Side-chain swaps in a nanobody against a polyketide cyclase

Target, a polyketide cyclase from Micromonosporaceae: MIHPWAGHGVSWARRDTYRSDVTQPRAESSMHAEALIAASPQQVYTHLVDVARWPDWVPGVRATRVPGGIRLGAEFEVEMYGARLEAVVTEYEPDTRFGWIGSSVDLSIYQAWILVPVAPGTHVIAKKVERELTTVLMRNSPAEEIYYAHQDTLLRLKQRAEGVAPSA

Starting nanobody binder, numbered sequentially along its chain: EVQLVESGGGLVQPGRSLTLSCAASGFPVKINIMGWYRQAPGKQRELVAAILVGNAIYADSVKGRFTISRDNAKNSIYLQMNSLRPEDTALYYCARDTYDDDPDEFDYWGQGTQVTVSS

Co-folded model of the target and the binder:
Amino acid sequence: MIHPWAGHGVSWARRDTYRSDVTQPRAESSMHAEALIAASPQQVYTHLVDVARWPDWVPGVRATRVPGGIRLGAEFEVEMYGARLEAVVTEYEPDTRFGWIGSSVDLSIYQAWILVPVAPGTHVIAKKVERELTTVLMRNSPAEEIYYAHQDTLLRLKQRAEGVAPSA
Amino acid sequence: EVQLVESGGGLVQPGRSLTLSCAASGFPVKINIMGWYRQAPGKQRELVAAILVGNAIYADSVKGRFTISRDNAKNSIYLQMNSLRPEDTALYYCARDTYDDDPDEFDYWGQGTQVTVSS
Repeated sequence: MIHPWAGHGVSWARRDTYRSDVTQPRAESSMHAEALIAASPQQVYTHLVDVARWPDWVPGVRATRVPGGIRLGAEFEVEMYGARLEAVVTEYEPDTRFGWIGSSVDLSIYQAWILVPVAPGTHVIAKKVERELTTVLMRNSPAEEIYYAHQDTLLRLKQRAEGVAPSA
Repeated sequence: EVQLVESGGGLVQPGRSLTLSCAASGFPVKINIMGWYRQAPGKQRELVAAILVGNAIYADSVKGRFTISRDNAKNSIYLQMNSLRPEDTALYYCARDTYDDDPDEFDYWGQGTQVTVSS
């Protein structure tokens, strides 16, 4: 069965877990999203890795600081969800893969993107994992807000790569 | 091939110190979450400390006594354990923490180094 692409839609799933092989509570949310984007992998990738511009289009990102070029091992800062994260690029394959990890004292985030060419466009697979570095009871961000922000990010990437202005 | 090799464990009296080392190969520690876990007999493994970019976290039971550090040039992480207590007795593992919540996916673990704290 070939997965039917519903035009401009984004499909995605969420799973919240505790790691069962440890006794220390460490809440973790894993979110997957997929979309078909009517743009080449290069066009999609260019927008995705332009970290300096994320505040313009990525929901929840207020600011970034990118002192050098984006490449494997590059360090940057991102302010998102009320936290300042120190980040490093962990996966970098032009037009194919981009991934990073970031942390503050309370939170770590992993986000990764896989781009697969599907003529005439790109199948984008996005994964995000959040882990509280303190107890889950101290995190006051609603899981629903983060959930919708991840879904909206992939939609915003699609709109940006296809040349469509974000809807109001 | 990913390998993690722990060393530095031993038998020590309460109140003494030990430094554990973990040499990693097959991947750079700089761009990974690295951590120390421990498992006492009859208990599940627990996180002791983890290091990511410029941040470190610690289990409540070891805060102020243990310090995780990283040497990117030697591709290694360390755990300085001060003021050791009998309850710190455990097999200590170095691990590369993956962002995979599937129980069939690998966290990469070393073989462990035993720390025994007793009078």

All structures and outcomes here are computed predictions, with nothing measured in a lab.

1. Should the V53F/D101N mutant bind the target worse than the starting design, our first template? Prediction: yes, worse. In the template, CDR2 Val53 rests on the target's strand at Glu86, Ala87 and Val88, while CDR3 Asp101 pairs with target Arg15 but lies near the like charge of Glu28. The mutant cannot be placed reliably on the target. A ring may be too bulky at 53, or the lost salt bridge may matter.

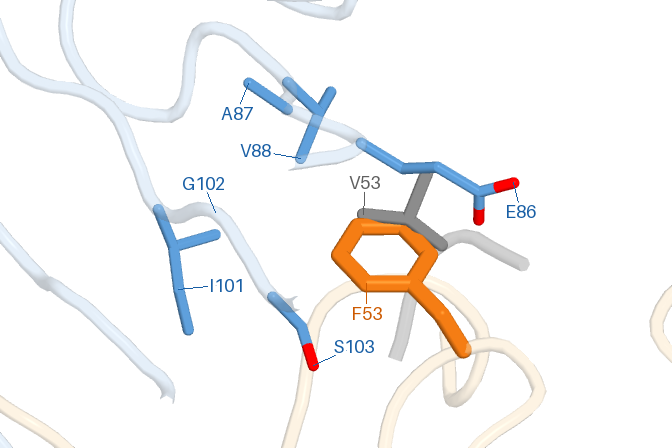
V53F beside target Glu86, Ala87 and Val88, with the old side chain gray, the new one orange and target residues blue. Dashes in these pictures mark polar contacts in a single prediction; the text goes by what most predictions agree on, which may be fewer bonds.

2. Is L52V/N55L/T98V/D102N harmful or helpful to the complex? Prediction: harmful. In the template's CDR2, Leu52 leans on target Ser103, and Asn55 hydrogen-bonds to that serine's side chain and backbone. In CDR3, the Thr98 backbone bonds to target Arg131, and Asp102 grazes target Arg15. No dependable arrangement emerges for the mutant. Leucine cannot replace asparagine's side-chain hydrogen bonds, a plausible cost, though any of the swaps could contribute.

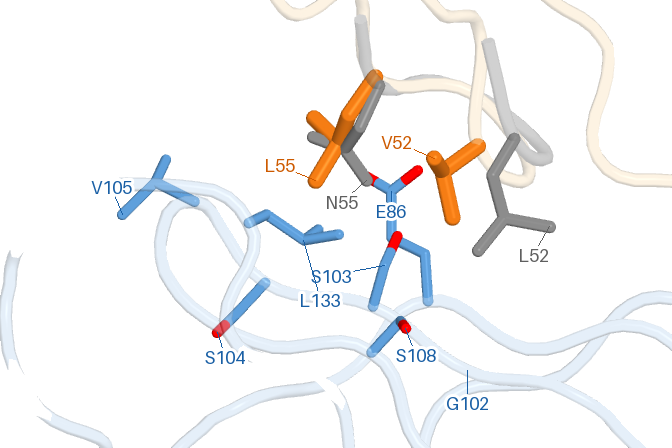
N55L and L52V with target Gly102, Ser103 and Ser104.

3. Is the interaction likely to be reinforced by L52F? Prediction: no, likely undermined. Binder Leu52 sits against target Ser103, and with phenylalanine there the binder's placement becomes uncertain. This swap comes alone, so the loss belongs to position 52. Both side chains are hydrophobic, which suggests that the ring's size or shape is at fault.

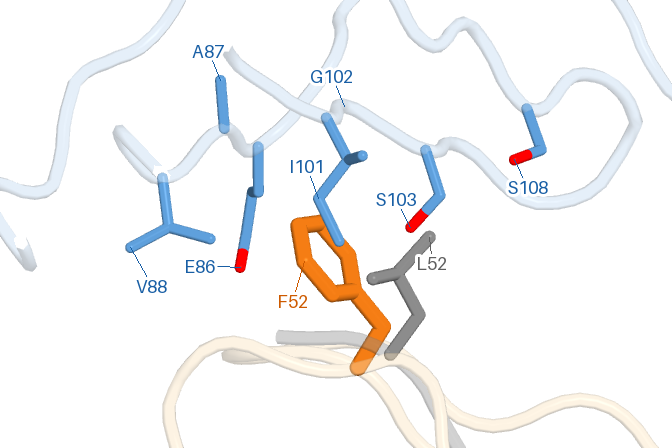
L52F among target Val88, Ile101, Gly102 and Ser103.

4. Should I31K/D101S bind worse than the template? Prediction: yes, worse. CDR1 Ile31 lies against target Leu72 and Thr90, and binder Asp101 forms a salt bridge with target Arg15. The mutant's contacts are too uncertain to read. Lysine brings a charge to a partly nonpolar patch and serine cannot keep the salt bridge, so either could be responsible.

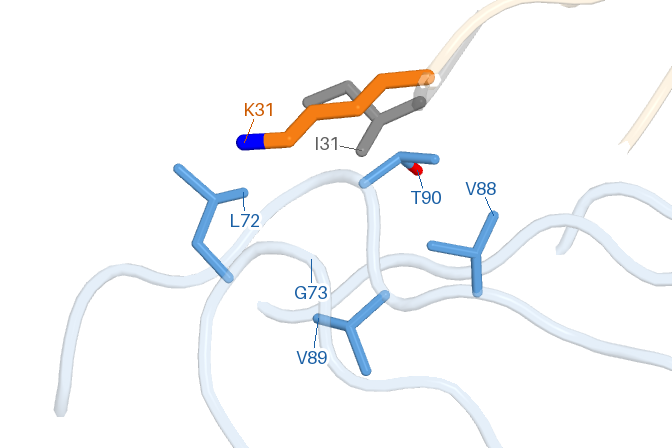
I31K next to target Leu72, Gly73 and Thr90.

5. Does I57N/Y99F/P103S/D107F harm or help the complex? Prediction: neither; it is roughly neutral, and the template stays. CDR2 Asn57 meets target Leu133 as isoleucine did. In CDR3, Phe99 keeps tyrosine's contacts with target Ile101, Tyr110, Val129 and Arg131 but loses a backbone hydrogen bond to Lys127. Binder position 103 still has no lasting contact, while Phe107 reaches target Asp21. Elsewhere, binder Ile31 gains target Val88 and binder Asp102 pairs with target Arg15, without net benefit.

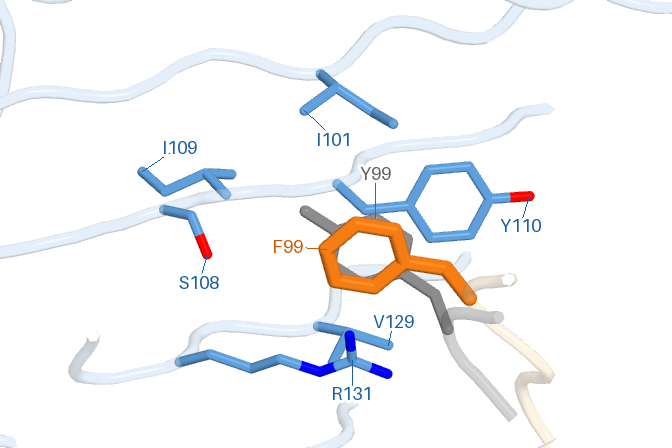
Y99F amid target Ile101, Tyr110, Val129 and Arg131.

6. Is Y99I/D100T likely to strengthen the interaction? Prediction: no, it is likely left as is, and neither swap is kept. Binder Ile99 retains tyrosine's packing partners and adds target Ser108 and Ile109, but loses the backbone bond to Lys127. Binder Thr100 settles against target Tyr110, whereas aspartate only skimmed Lys127 and Arg131. CDR2 also gains contacts. The patch around position 99 seems to accept an aliphatic side chain as well as a ring.

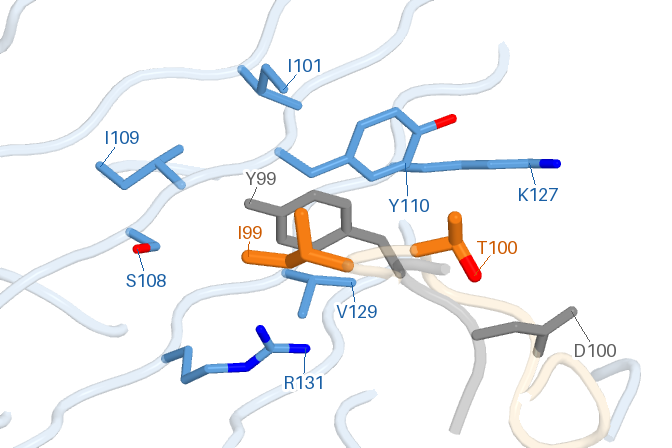
Y99I and D100T with target Ile101, Tyr110, Lys127 and Arg131.

7. Should we expect weaker binding from K30T/Y99W? Prediction: yes, weaker than the template. CDR1 Lys30 forms a salt bridge with target Glu75, which threonine cannot do, and binder Tyr99 lies among target Ile101, Tyr110, Val129 and Arg131. Tryptophan may be too large for that spot. With paired swaps and no trustworthy structure of the mutant complex, the cause remains open.

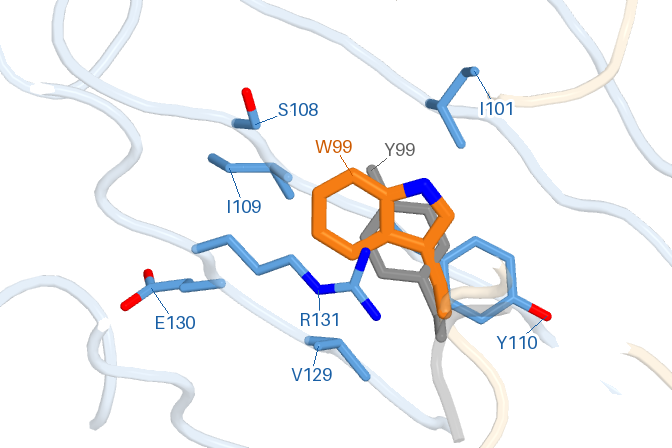
Y99W with target Ile101, Tyr110, Val129 and Arg131.

8. Is V53L harmful or helpful to the complex? Prediction: harmful. Binder Val53 fits against the target's Glu86 to Val88 stretch, and the leucine mutant finds no convincing position on the target. Leucine is also nonpolar, but it is longer and branches farther from the backbone. Together with the V53F-containing mutant, this suggests little spare room here.

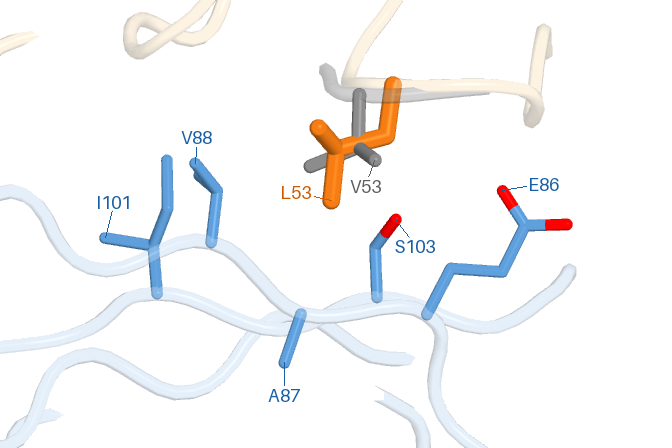
V53L beside target Glu86, Ala87 and Val88.

9. Is the interaction likely to be reinforced by I31M? Prediction: yes, likely reinforced. In CDR1, Met31 keeps isoleucine's contacts with target Leu72 and Thr90 and extends to Gly73. Its flexible, unbranched chain probably follows this surface more closely, without the charge that lysine brought. This mutant becomes the template.

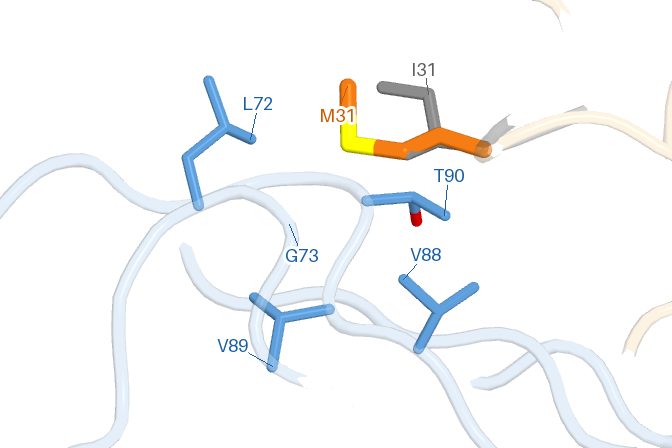
I31M with target Leu72, Gly73 and Thr90.

10. Should K30S/I57N bind worse than the template? Prediction: no, it should bind better, and both swaps are carried forward. In the Met31 template, binder Lys30 no longer pairs with target Glu75 and only brushes Gly73 and Val88, so serine probably gives up little. Binder Ile57 has no stable partner here, whereas Asn57 reaches target Leu133. Binder Leu52 gains target Ile101 and Gly102, and binder Asn55 gains target Ser104, although the binder's Val53 and Asp101 lose some contact. CDR2 may be seated better, but neither swap can take sole credit.

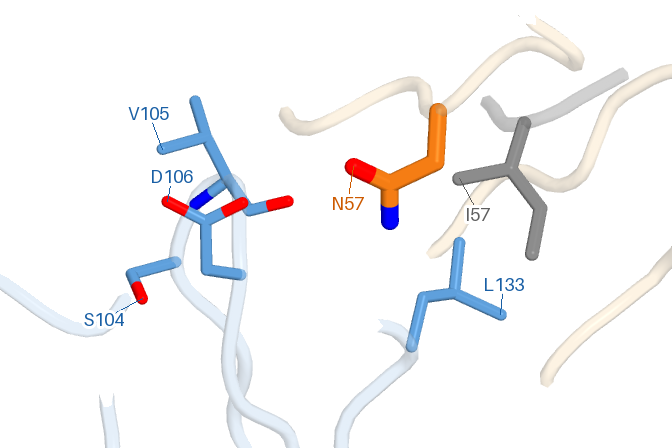
I57N near target Ser104, Val105 and Leu133.

11. Is G54S/T98N/Y99F/P103S harmful or helpful? Prediction: helpful, making this the new template. CDR2 Ser54 keeps glycine's backbone hydrogen bond to target Glu86 and also bonds to it through its hydroxyl. The binder's Asn98 backbone bonds to target Arg131, which threonine scarcely reached in the previous template. Binder Phe99 gives up tyrosine's hydrogen bond to target Ser108 but keeps the packing and adds Ile109. Binder Ser103 has no regular partner, and binder Val53 trades target Ala87 and Val88 for Glu75. The added hydrogen bonds may explain the gain, though no swap is isolated.

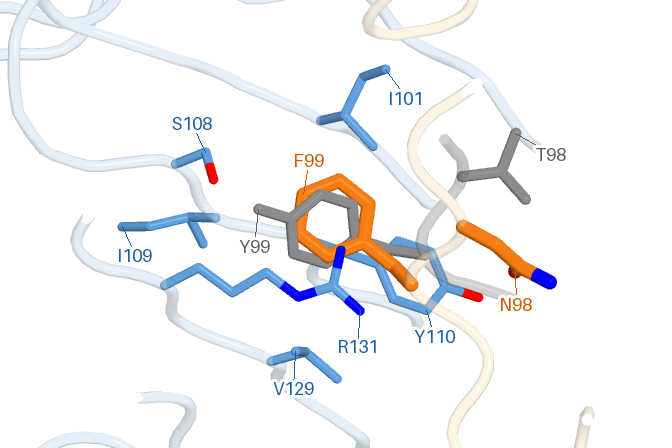
Y99F and T98N with target Ser108, Ile109, Tyr110 and Arg131.

12. Is D107L likely to reinforce the interaction? Prediction: yes, likely so, and Leu107 joins the template. In CDR3, Asp107 makes only glancing contact with target Arg19, and leucine is similarly marginal against target Arg26. The contacts do not explain the gain.

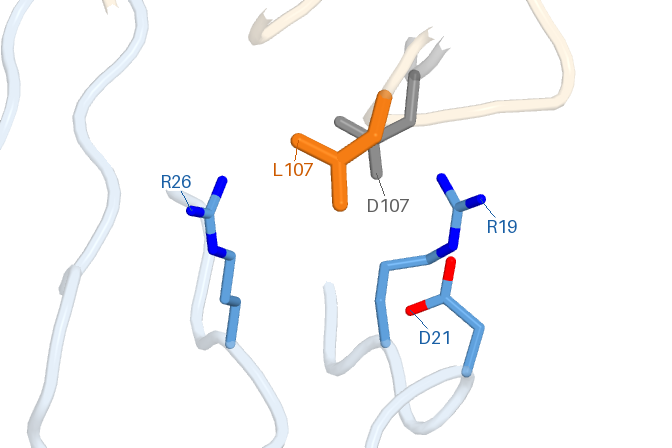
D107L with target Arg19, Asp21 and Arg26.

13. Should the I33Q mutant bind worse than the template? Prediction: no, about the same, so Ile33 stays. This CDR1 isoleucine lightly touches target Ile101 and Ser108. Glutamine also approaches target Arg26, Ser103 and Leu133, but engages none firmly. Binder Val53 regains target Val88, while hydrogen bonds from binder Leu47 to target Gln24 and from binder Asn57 to target Ser104 disappear. The gains and losses may cancel.

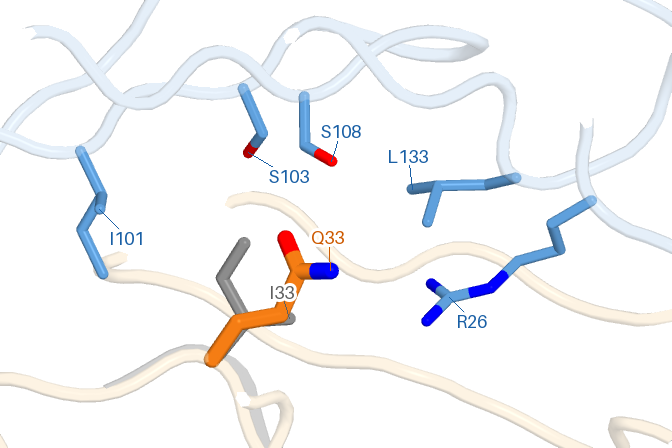
I33Q among target Arg26, Ile101, Ser103, Ser108 and Leu133.

14. Does L52K/N55Y harm or help the complex? Prediction: it harms it greatly. In the template's CDR2, Leu52 covers target Ile101, Gly102 and Ser103, while Asn55 hydrogen-bonds to target Glu86, Ser103 and Ser104. The mutant has no credible docked arrangement. Lysine probably puts a charge where nonpolar packing is preferred, and tyrosine is unlikely to reproduce the bonds of a small amide.

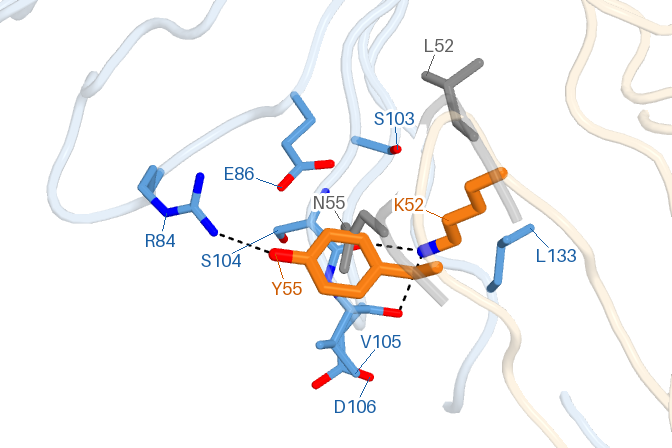
L52K and N55Y with target Glu86, Ser103 and Ser104.

15. Is the interaction likely to be strengthened by S54K? Prediction: no, likely unchanged, and the template keeps Ser54. Lysine exchanges serine's hydrogen bonds to target Glu86 for packing against that residue and a salt bridge with Glu77. Elsewhere, binder Glu105 comes near the like-charged target Asp21. A new salt bridge may merely repay what is lost in making it.

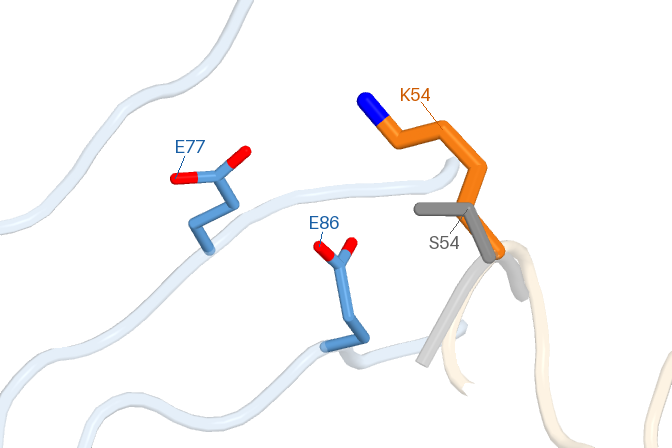
S54K with target Glu77 and Glu86.

16. Should L52R/S54K/N57S/N98Y bind worse than the template? Prediction: yes, far worse. Binder Arg52 forms a salt bridge with target Glu86 but abandons leucine's contacts with Ile101 and Gly102. Binder Ser57 loses asparagine's hold on target Ser104 and Val105, and binder Asn55 loses its bond to the target's Ser103 backbone. The binder's Lys54 and Tyr98 keep their backbone bonds. Since S54K alone is neutral, the swaps at 52 and 57 are the likelier causes.

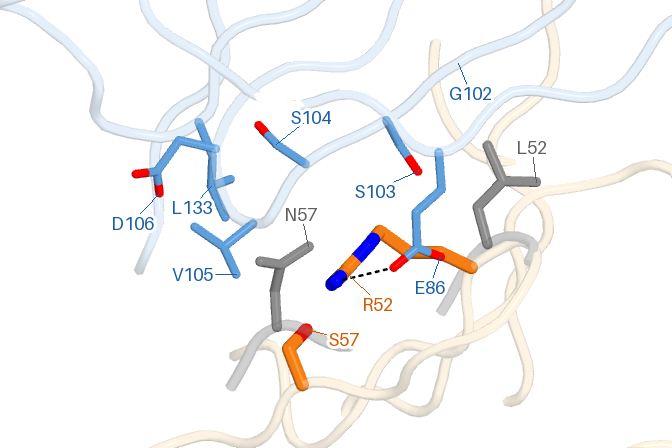
L52R and N57S with target Glu86, Gly102, Ser104 and Val105.

17. Is M31I/V53A/N57Y/F99Y harmful or helpful to the complex? Prediction: very harmful. The mutant cannot be positioned with any certainty. M31I undoes the favorable swap that reached target Gly73, and alanine offers less surface than binder Val53 to target Glu75 and Glu86. Tyrosine replaces binder Asn57, which bonds to the target's Ser104 backbone. F99Y restores a residue that earlier templates accommodate beside target Tyr110, so it is perhaps the least suspect.

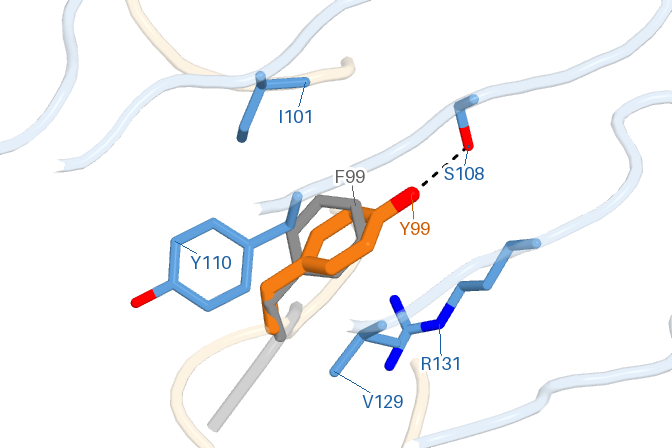
F99Y amid target Ile101, Tyr110, Val129 and Arg131.

18. Is S54Q likely to reinforce the interaction? Prediction: no, it is likely left as is, and the template stands. Binder Gln54 keeps the backbone hydrogen bond to target Glu86 but lacks serine's side-chain bond. As with lysine, losing the hydroxyl seems to cost little, which argues against that bond alone explaining mutant 11.

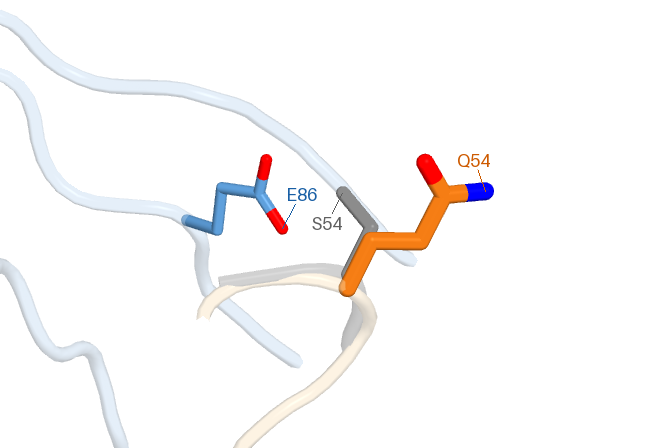
S54Q beside target Glu86.

The best design overall is mutant 12, which carries K30S/I31M/G54S/I57N/T98N/Y99F/P103S/D107L. It is predicted to be far better than the start, with moderate confidence in its modelled interface.

Its sequence: EVQLVESGGGLVQPGRSLTLSCAASGFPVSMNIMGWYRQAPGKQRELVAAILVSNANYADSVKGRFTISRDNAKNSIYLQMNSLRPEDTALYYCARDNFDDDSDEFLYWGQGTQVTVSS

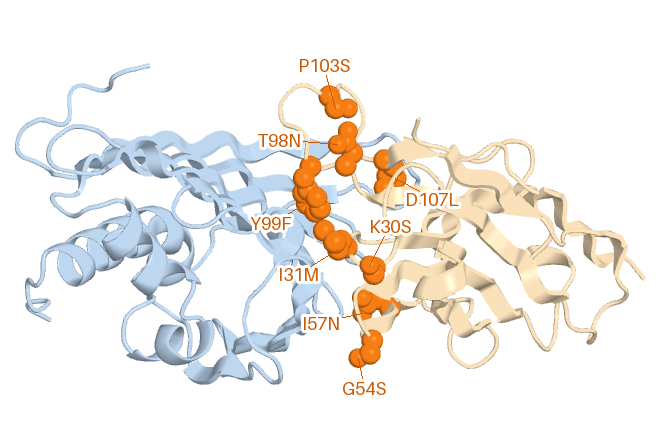
The whole final complex, with the target pale blue, the binder pale orange and side chains that differ from the start as orange spheres.

The predictions favor a closely fitted CDR2 on this target. Binder position 52 does best with leucine against target Ile101 to Ser103: phenylalanine alone does worse, as do the combined mutants carrying valine, lysine or arginine. Position 53 favors compact valine beside target Glu75 and Glu86. Asparagines at binder 55 and 57 suit the target's Ser103 to Val105 loop, probably because small amides can bond to its backbone. Binder position 54 is more permissive, with serine, lysine and glutamine faring alike.

In CDR1, the predictions favor methionine at 31, lying across target Leu72, Gly73 and Thr90. In CDR3, Phe99 occupies the target patch of Ile101, Tyr110, Val129 and Arg131, where tyrosine and isoleucine also appear tolerable. Nearby, binder Asn98 bonds through its backbone to target Arg131, and binder Asp101 pairs with target Lys127. Leucine is preferred to aspartate at binder 107, for unclear reasons.

Other modelled contacts come from positions that were never swapped, so their preferences are unknown. Binder Asp97 pairs with target Arg26, and binder Phe106 lies against target Arg19, Arg26, Glu28 and Arg131. The binder's framework residues Tyr37, Gln44, Arg45 and Leu47 hold the target's Val22 to Gln24 loop.

The predictions argue most directly against extra bulk at binder positions 52 and 53. On the weaker evidence of combined swaps, they also discourage positive charge at 31 or 52, smaller side chains at 52 or 53, tryptophan at 99, and replacing Asn55, Asn57 or Asp101.